Nanobody design against a PepSY domain-containing protein

Target, a PepSY domain-containing protein from Stappiaceae: MTHSKTCRSVQTGLLASSILIGTGAVAIAQIQTGDTVGTSVSQIAHKLETSGYDIREIEVKNNRIEVDVLLDGTKLEIKVDPRSGEVIRVEID

Starting nanobody: QVQLVESGGGLVQAGGSLRLSCAASGSLAGIDFVGWYRQAPGKQRELVAAILRGGNILYADSVKGRFTLSRDNAKNTVYLQMNSLKPEDTAVYYCNVFHGTNYWGQGTQVTVSS

Structure prediction before any mutation:
């Protein structure tokens, strides 16, 4: 029974409850399976934020890094292979 | 190119506090990721706290509520205020910056005695 190292966003003073002006439309993820995003937490965070994602949580597991994000109000989970740096899967949360 | 110098580590009794500082040679403006990692003997380096480009601050669950990460852009310095320290917090603490590539400080030892 192994526990992943989890880092979660903490509201520090005012963290933005990010108020997305919702459109009600299906959010379309810019990042797709097979895209290269990075092999470290810092590289992945950089790539996702510069692609418009708001990062809520990063979990490092033995075989993958899992990132919980928001895009246009939609919660997504992006799974990354830390060896290749490629996205394994993008799931609506 | 960024050089990072950590300071503020030392020996402290459980329940005590320390404040780590990381002075950067150059502006921290436009930095994509800045924060602290730690490595205890025999363990992998783990993220402690980081300020993301968008302004969100991540904390490891084990330090949440006890540690506070902040920065002073005018001084190009990042601070980690560590309160309610436990022996389990004993580690070498490394300042880390990502800007195109990762930059690391030399590390500062924190030892918490019971």
């Amino acid at each position: 029974m192994t526990h992943s190292k989890t880092c979660r966003s903490v509201q520090t003073g005012l963290l933005a409850s990010s108020i997305l002006i919702g459109t009600g439309a299906v959010a379309i993820a810019q990042i797709q399976t097979g895209d290269t995003v990075g092999t470290s937490v810092s590289q992945i965070a950089h790539k996702l934020e510069t692609s418009g994602y708001d990062i809520r949580e990063i979990e490092v597991k033995n075989n993958r890094i899992e990132v919980d994000v928001l895009l246009d109000g939609t919660k997504l989970e992006i799974k990354v292979d830390p060896r290749s740096g490629e996205v394994i899967r993008v799931e609506i949360d | 190119q960024v050089q990072l110098v950590e300071s503020g580590g030392g020996l402290v009794q459980a329940g005590g506090s320390l404040r780590l500082s990381c002075a950067a040679s150059g502006s921290l403006a436009g930095i994509d990721f800045v924060g602290w990692y730690r490595q205890a003997p025999g363990k992998q380096r783990e993220l402690v706290a980081a300020i993301l480009r968008g302004g969100n601050i991540l904390y490891a669950d084990s330090v949440k509520g006890r540690f506070t990460l902040s920065r002073d852009n005018a001084k190009n310095t990042v601070y980690l205020q560590m309160n309610s320290l436990k022996p389990e917090d004993t580690a070498v603490y490394y300042c880390n910056v990502f800007h195109g590539t990762n930059y690391w400080g030399q590390g500062t030892q924190v030892t918490v005695s019971s």

The site combined a helix, bearing target V41, S42, Q43, A45, H46, E49 and T50, with strand residues D54, I55, R56 and I58. Initially, the nanobody's CDR1 and CDR3 met the helix, while CDR2 touched helix, strand and the target's N-terminal segment. Numbering is sequential along each chain, and swaps always refer to the binder. All structures and binding outcomes here were computed, not measured in an assay.

Mutant 1. N102D, in CDR3, made predicted binding much stronger than that of the starting design. Both side chains hydrogen-bonded to target S42, and binder N56 lost its bond to target D54, so the contacts alone did not explain the gain. A carboxylate may suit this spot because the start of a helix carries partial positive charge. This became the running best.

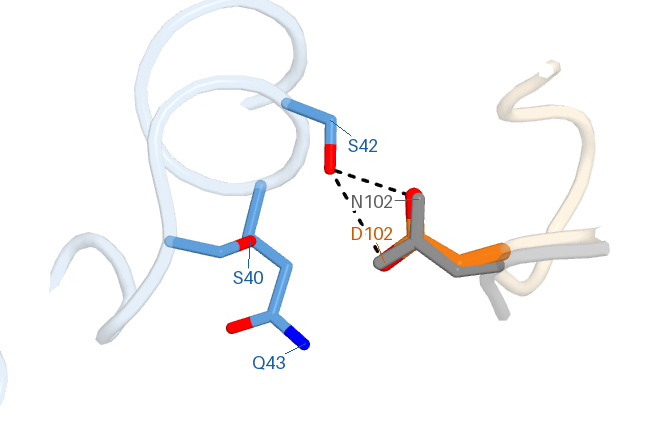
N102D near target S40, S42 and Q43, with the old side chain gray, the new one orange and target residues blue. Here and below, any dashes link polar atoms that lie close in one sampled model; a bond that most other predictions lack is treated as absent in the text.

Mutant 2. D32Y/F33N/N96T was a far poorer predicted binder and was dropped. In CDR1, D32 had hydrogen-bonded to target H46 and F33 had covered target V41, S42 and A45; N96 in CDR3 had only grazed target S42. The mutant had no reliable placement. Losing the nonpolar ring at 33 was a plausible cause, but was not tested separately.

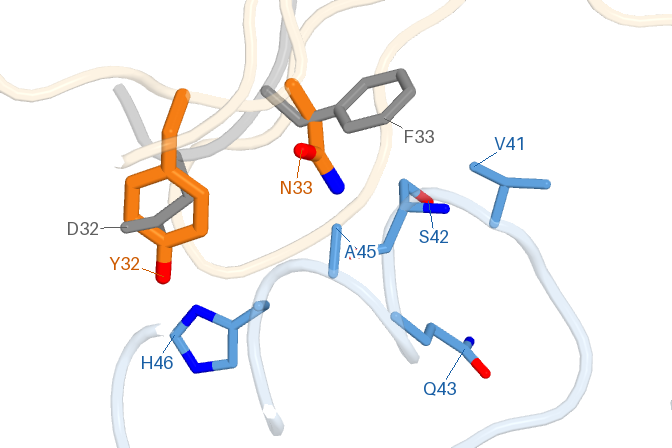
F33N and D32Y, laid onto the earlier design's pose, near target V41, S42, A45 and H46.

Mutant 3. R53D, in CDR2, was expected to reduce affinity and was not kept. The backbone hydrogen bond to target E49 survived, but contact with target T50 disappeared, as did the bond from binder D32 to target H46. The new carboxylate lay close to that of E49, suggesting repulsion.

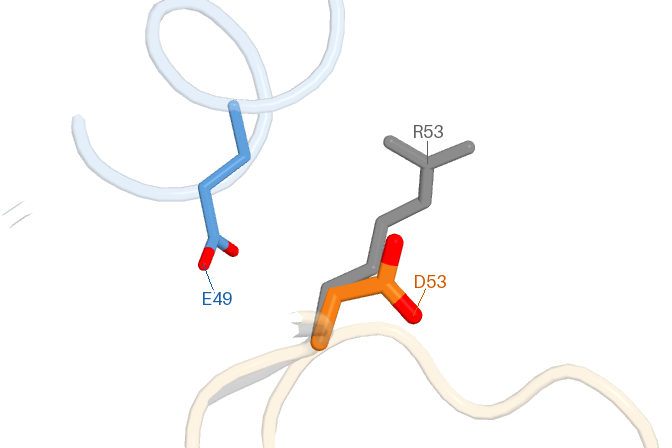
R53D beside target E49, with the old binder laid onto the new pose.

Mutant 4. With L52F/F98A, predicted binding was much weaker, and the running best stood. L52 in CDR2 had rested against target I55, and F98 in CDR3 against target S42, Q43 and H46. No dependable complex emerged. Either crowding at 52 or the missing ring at 98 could have been responsible.

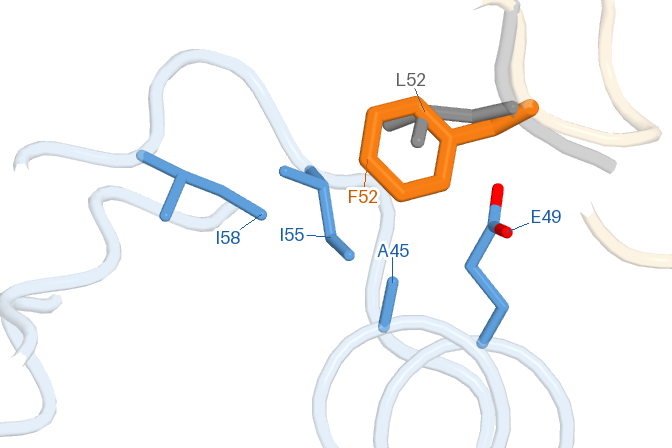
L52F, laid onto the earlier design's pose, near target A45, E49, I55 and I58.

Mutant 5. D32S/N56R was expected to enhance affinity and became the running best. Serine preserved the hydrogen bond to target H46. In CDR2, the new arginine kept the bond to the backbone of target I55, added a salt bridge with target D54, and lay against the target's own R56 despite their like charges. The salt bridge offered a likely explanation, although the swaps were not separated.

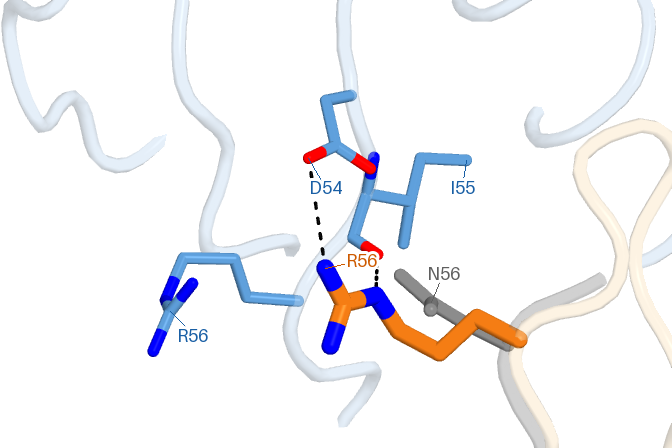
N56R beside target D54, I55 and R56.

Mutant 6. F98T gave a far poorer predicted binder and was discarded. Phenylalanine had spanned target S42, Q43 and H46; with threonine, the nanobody could not be placed with confidence. This single swap suggested that the helix needed a broad side chain here, even though the residues it covered were polar.

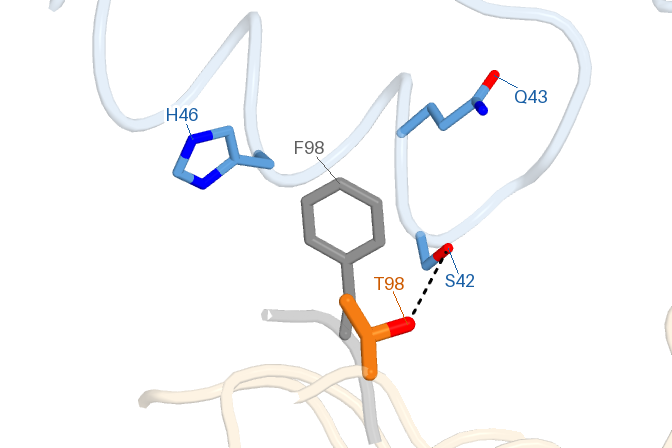
F98T facing target S42, Q43 and H46.

Mutant 7. R53D/R56W was expected to reduce affinity sharply and was set aside. Binder R53 had touched target E49 and T50, and binder R56 had paired with target D54. The new binding mode was uncertain. The swaps reintroduced an acid already unfavorable near E49 and removed the charge needed for the salt bridge, so both may have contributed.

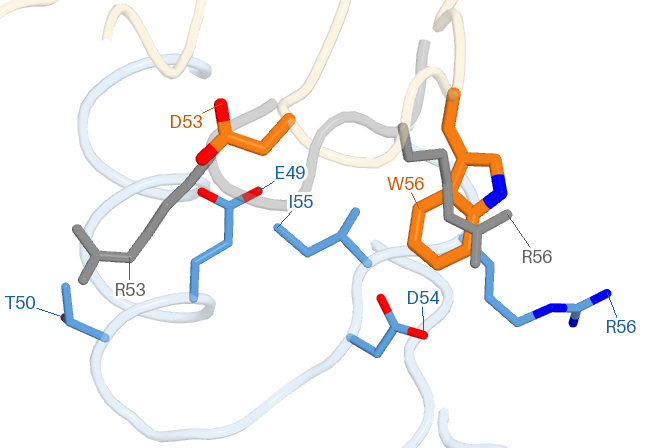
R56W and R53D near target E49, T50, D54, I55 and R56.

Mutant 8. F98M weakened predicted binding, so phenylalanine stayed. Methionine still reached target S42, Q43 and H46, and the penalty was smaller than with threonine. Nonpolar bulk apparently did part of the job, but a flexible chain may have fitted less well than a flat, rigid ring.

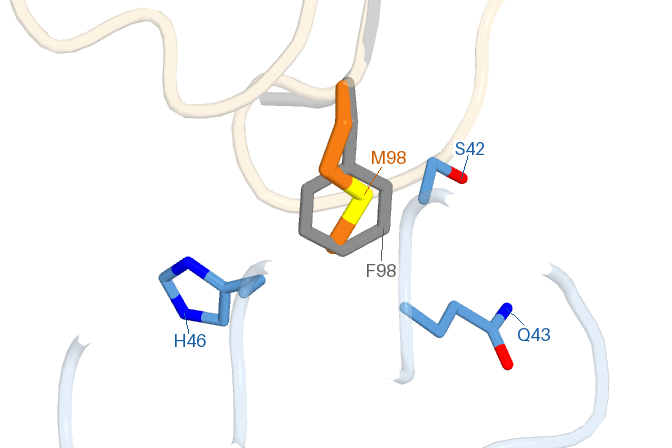
F98M facing target S42, Q43 and H46.

Mutant 9. For L52F/D102N, predicted binding was far weaker, and neither swap was retained. In the running best, L52 touched target I55 and D102 hydrogen-bonded to both target S40 and S42. The mutant yielded no trustworthy pose. Undoing the favorable swap of mutant 1 probably hurt, leaving the effect of L52F unresolved.

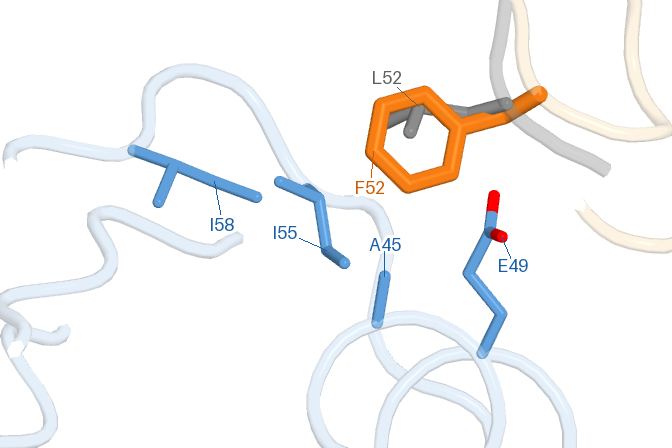
L52F near target A45, E49, I55 and I58, with the mutant laid onto the earlier design's pose.

Mutant 10. F33Y/R53N was a much poorer predicted binder and went no further. F33 had lain over target V41, S42 and A45, and R53 along target E49 and T50. No convincing arrangement replaced these contacts. The added hydroxyl at 33 might have fitted badly in a largely nonpolar patch, but the shorter side chain at 53 could also have mattered.

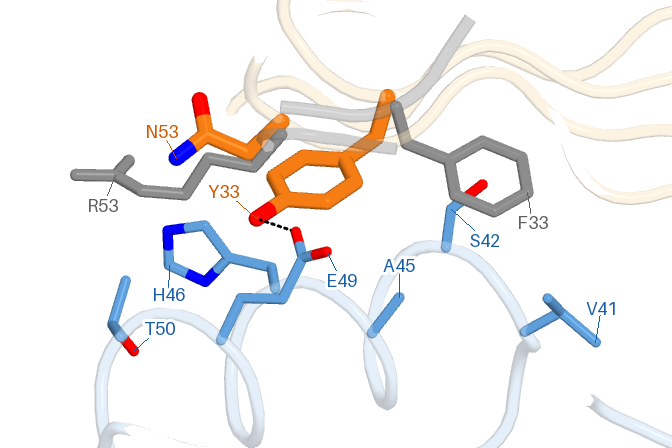
F33Y and R53N near target V41, S42, A45, H46, E49 and T50.

Mutant 11. F98D was expected to reduce affinity greatly and was rejected. Aspartate hydrogen-bonded to target S42 but no longer reached Q43 or H46. Binder S32 also lost target H46, and F33 lost target A45. New contacts appeared, from binder Q44 to target N62, L47 to target I58 and R53 to target H46, suggesting a shifted nanobody. They evidently did not compensate for the ring.

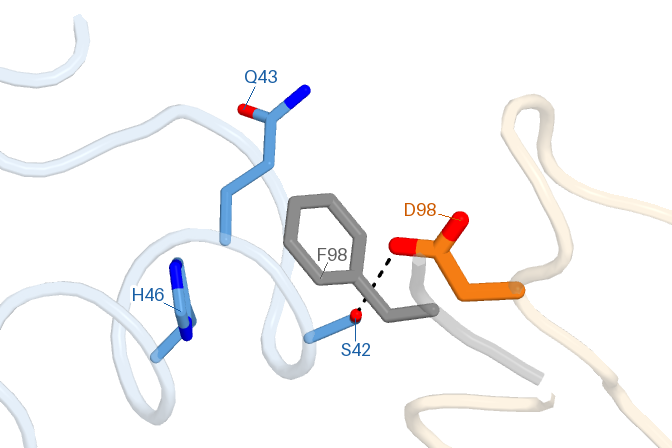
F98D facing target S42, Q43 and H46.

Mutant 12. R53L left predicted binding essentially unchanged, and the running best kept its arginine. Leucine lost target T50 but maintained both the backbone hydrogen bond and the side-chain contact with target E49. A positive charge therefore seemed unnecessary here, although a negative one had been unfavorable.

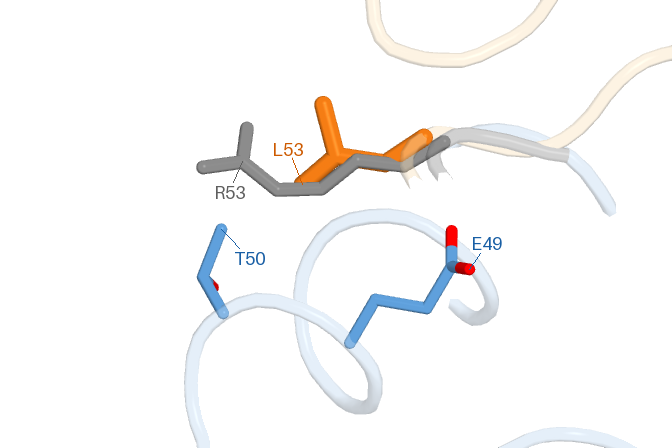
R53L beside target E49 and T50.

Mutant 13. R53K/R56K made predicted binding much weaker and was not adopted. K56 retained the salt bridge with target D54 and the bond to the I55 backbone, but lost contact with target R56. K53 scarcely reached target E49, and the backbone bonds to E49 from binder positions 53 and 54 both vanished. Conserving charge was not enough, perhaps because the loop's fit had changed.

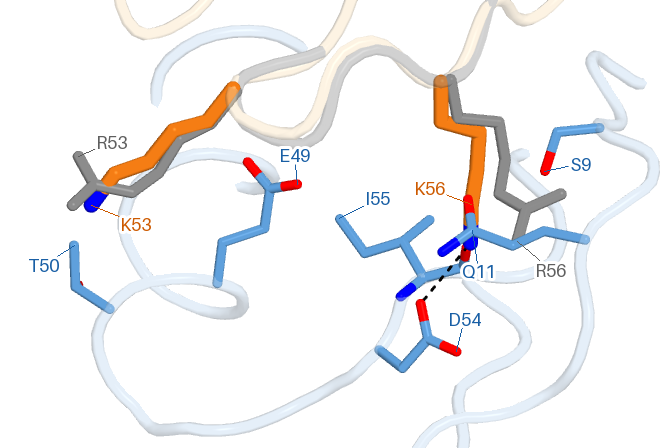
R56K and R53K near target E49, T50, D54 and I55, with the old binder laid onto the new pose.

Mutant 14. G54Y/D102Y produced a far poorer predicted binder, and the running best was unchanged. G54 in CDR2 had made a backbone hydrogen bond to target E49, while D102 had bonded to target S40 and S42. The mutant's position was left undetermined. A bulky ring could have disrupted either polar contact site.

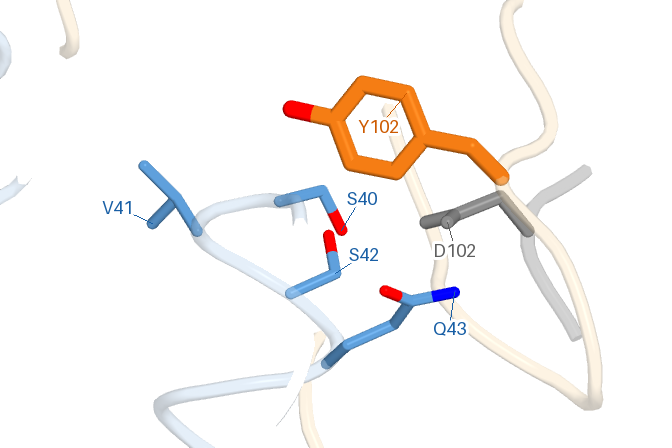
D102Y near target S40, V41, S42 and Q43.

Mutant 15. R53N/F98T/D102S was expected to reduce affinity substantially and was abandoned. The replaced residues had engaged the helix from target S40 and S42 through H46 to T50, and no credible complex was found without them. F98T alone had done comparable damage, so little could be learned about the other swaps.

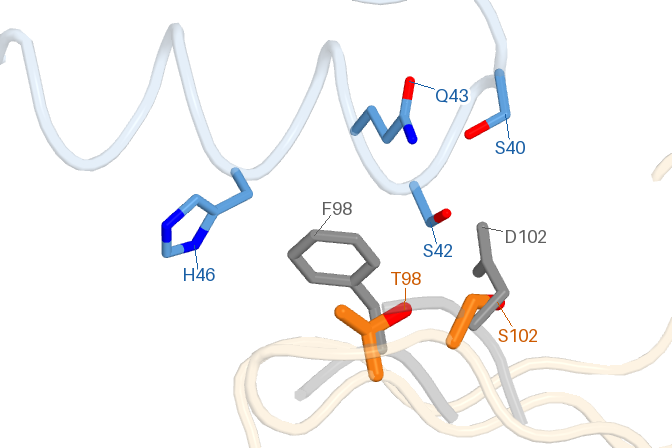
F98T and D102S, laid onto the earlier design's pose, near target S40, S42, Q43 and H46.

Mutant 16. R53L/G54S/H99S made predicted binding much stronger and became the running best. L53 behaved as in mutant 12. S54 kept the backbone bond to target E49 and added a side-chain hydrogen bond to it, as suits a hydroxyl beside a carboxylate. Position 99 in CDR3 had no consistent target contact before or after. Since R53L alone was neutral, the new bond was a plausible source of the gain, though an indirect effect of H99S remained possible.

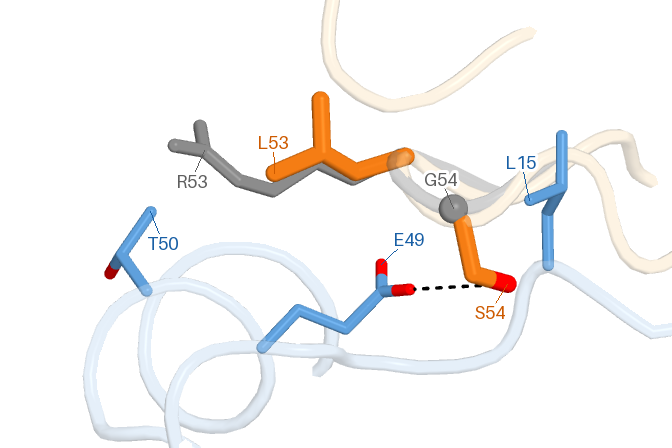
R53L and G54S near target L15, E49 and T50, with the old binder laid onto the new pose.

Mutant 17. L58F/F98Y was a poorer predicted binder and was not carried forward. In CDR2, L58 had touched target I58, whereas phenylalanine also reached target I55, R56 and E57. Y98 kept the helix contacts of F98, while binder L47 gained target V41 and L52 gained target I58. These broader contacts did not explain the loss, and neither swap could be singled out.

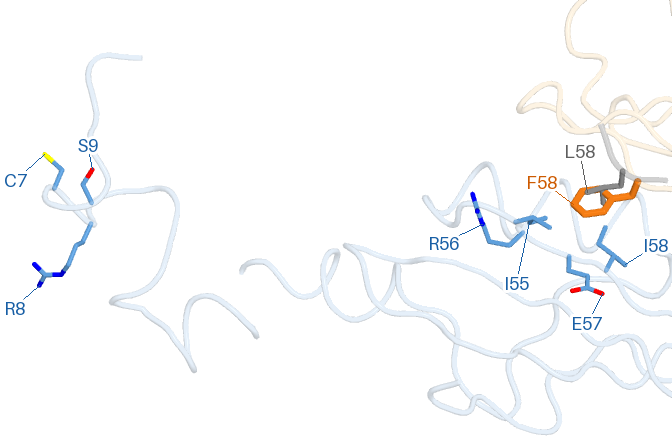
L58F near target I55, R56, E57 and I58.

The best design overall was mutant 16, which carried D32S/R53L/G54S/N56R/H99S/N102D. It was a far better predicted binder than the start, with a confidently modelled interface.

Final nanobody: QVQLVESGGGLVQAGGSLRLSCAASGSLAGISFVGWYRQAPGKQRELVAAILLSGRILYADSVKGRFTLSRDNAKNTVYLQMNSLKPEDTAVYYCNVFSGTDYWGQGTQVTVSS

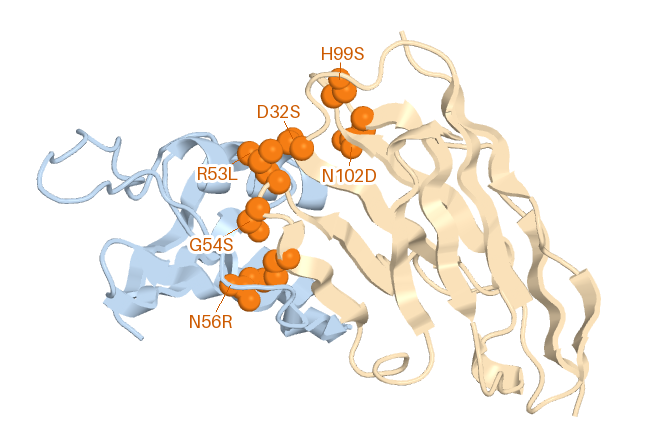
The final complex, with the target pale blue, the binder pale orange and side chains that differ from the start as orange spheres.

Along the target helix, the predictions favored phenylalanine at binder position 98, covering target S42, Q43 and H46, and aspartate at 102, bonding to target S40 and S42. These preferences had the clearest support, from single swaps. The best design also placed F33 over target V41 and A45, and a small polar residue at 32 beside target H46. Target E49 was held by the binder backbone at 53 and 54, with leucine or arginine at 53 and a serine hydroxyl at 54.

Along the strand, the predictions favored arginine at binder 56, paired with target D54, and leucines at 52 and 58 against target I55 and I58, although these positions were only varied in combination. They argued against small, polar or flexible replacements for F98, an acid at 53 and loss of the carboxylate at 102. New aromatic rings at 32, 52, 54, 56, 58 or 102 appeared only in poorer predicted binders, always alongside other swaps, and so warranted caution.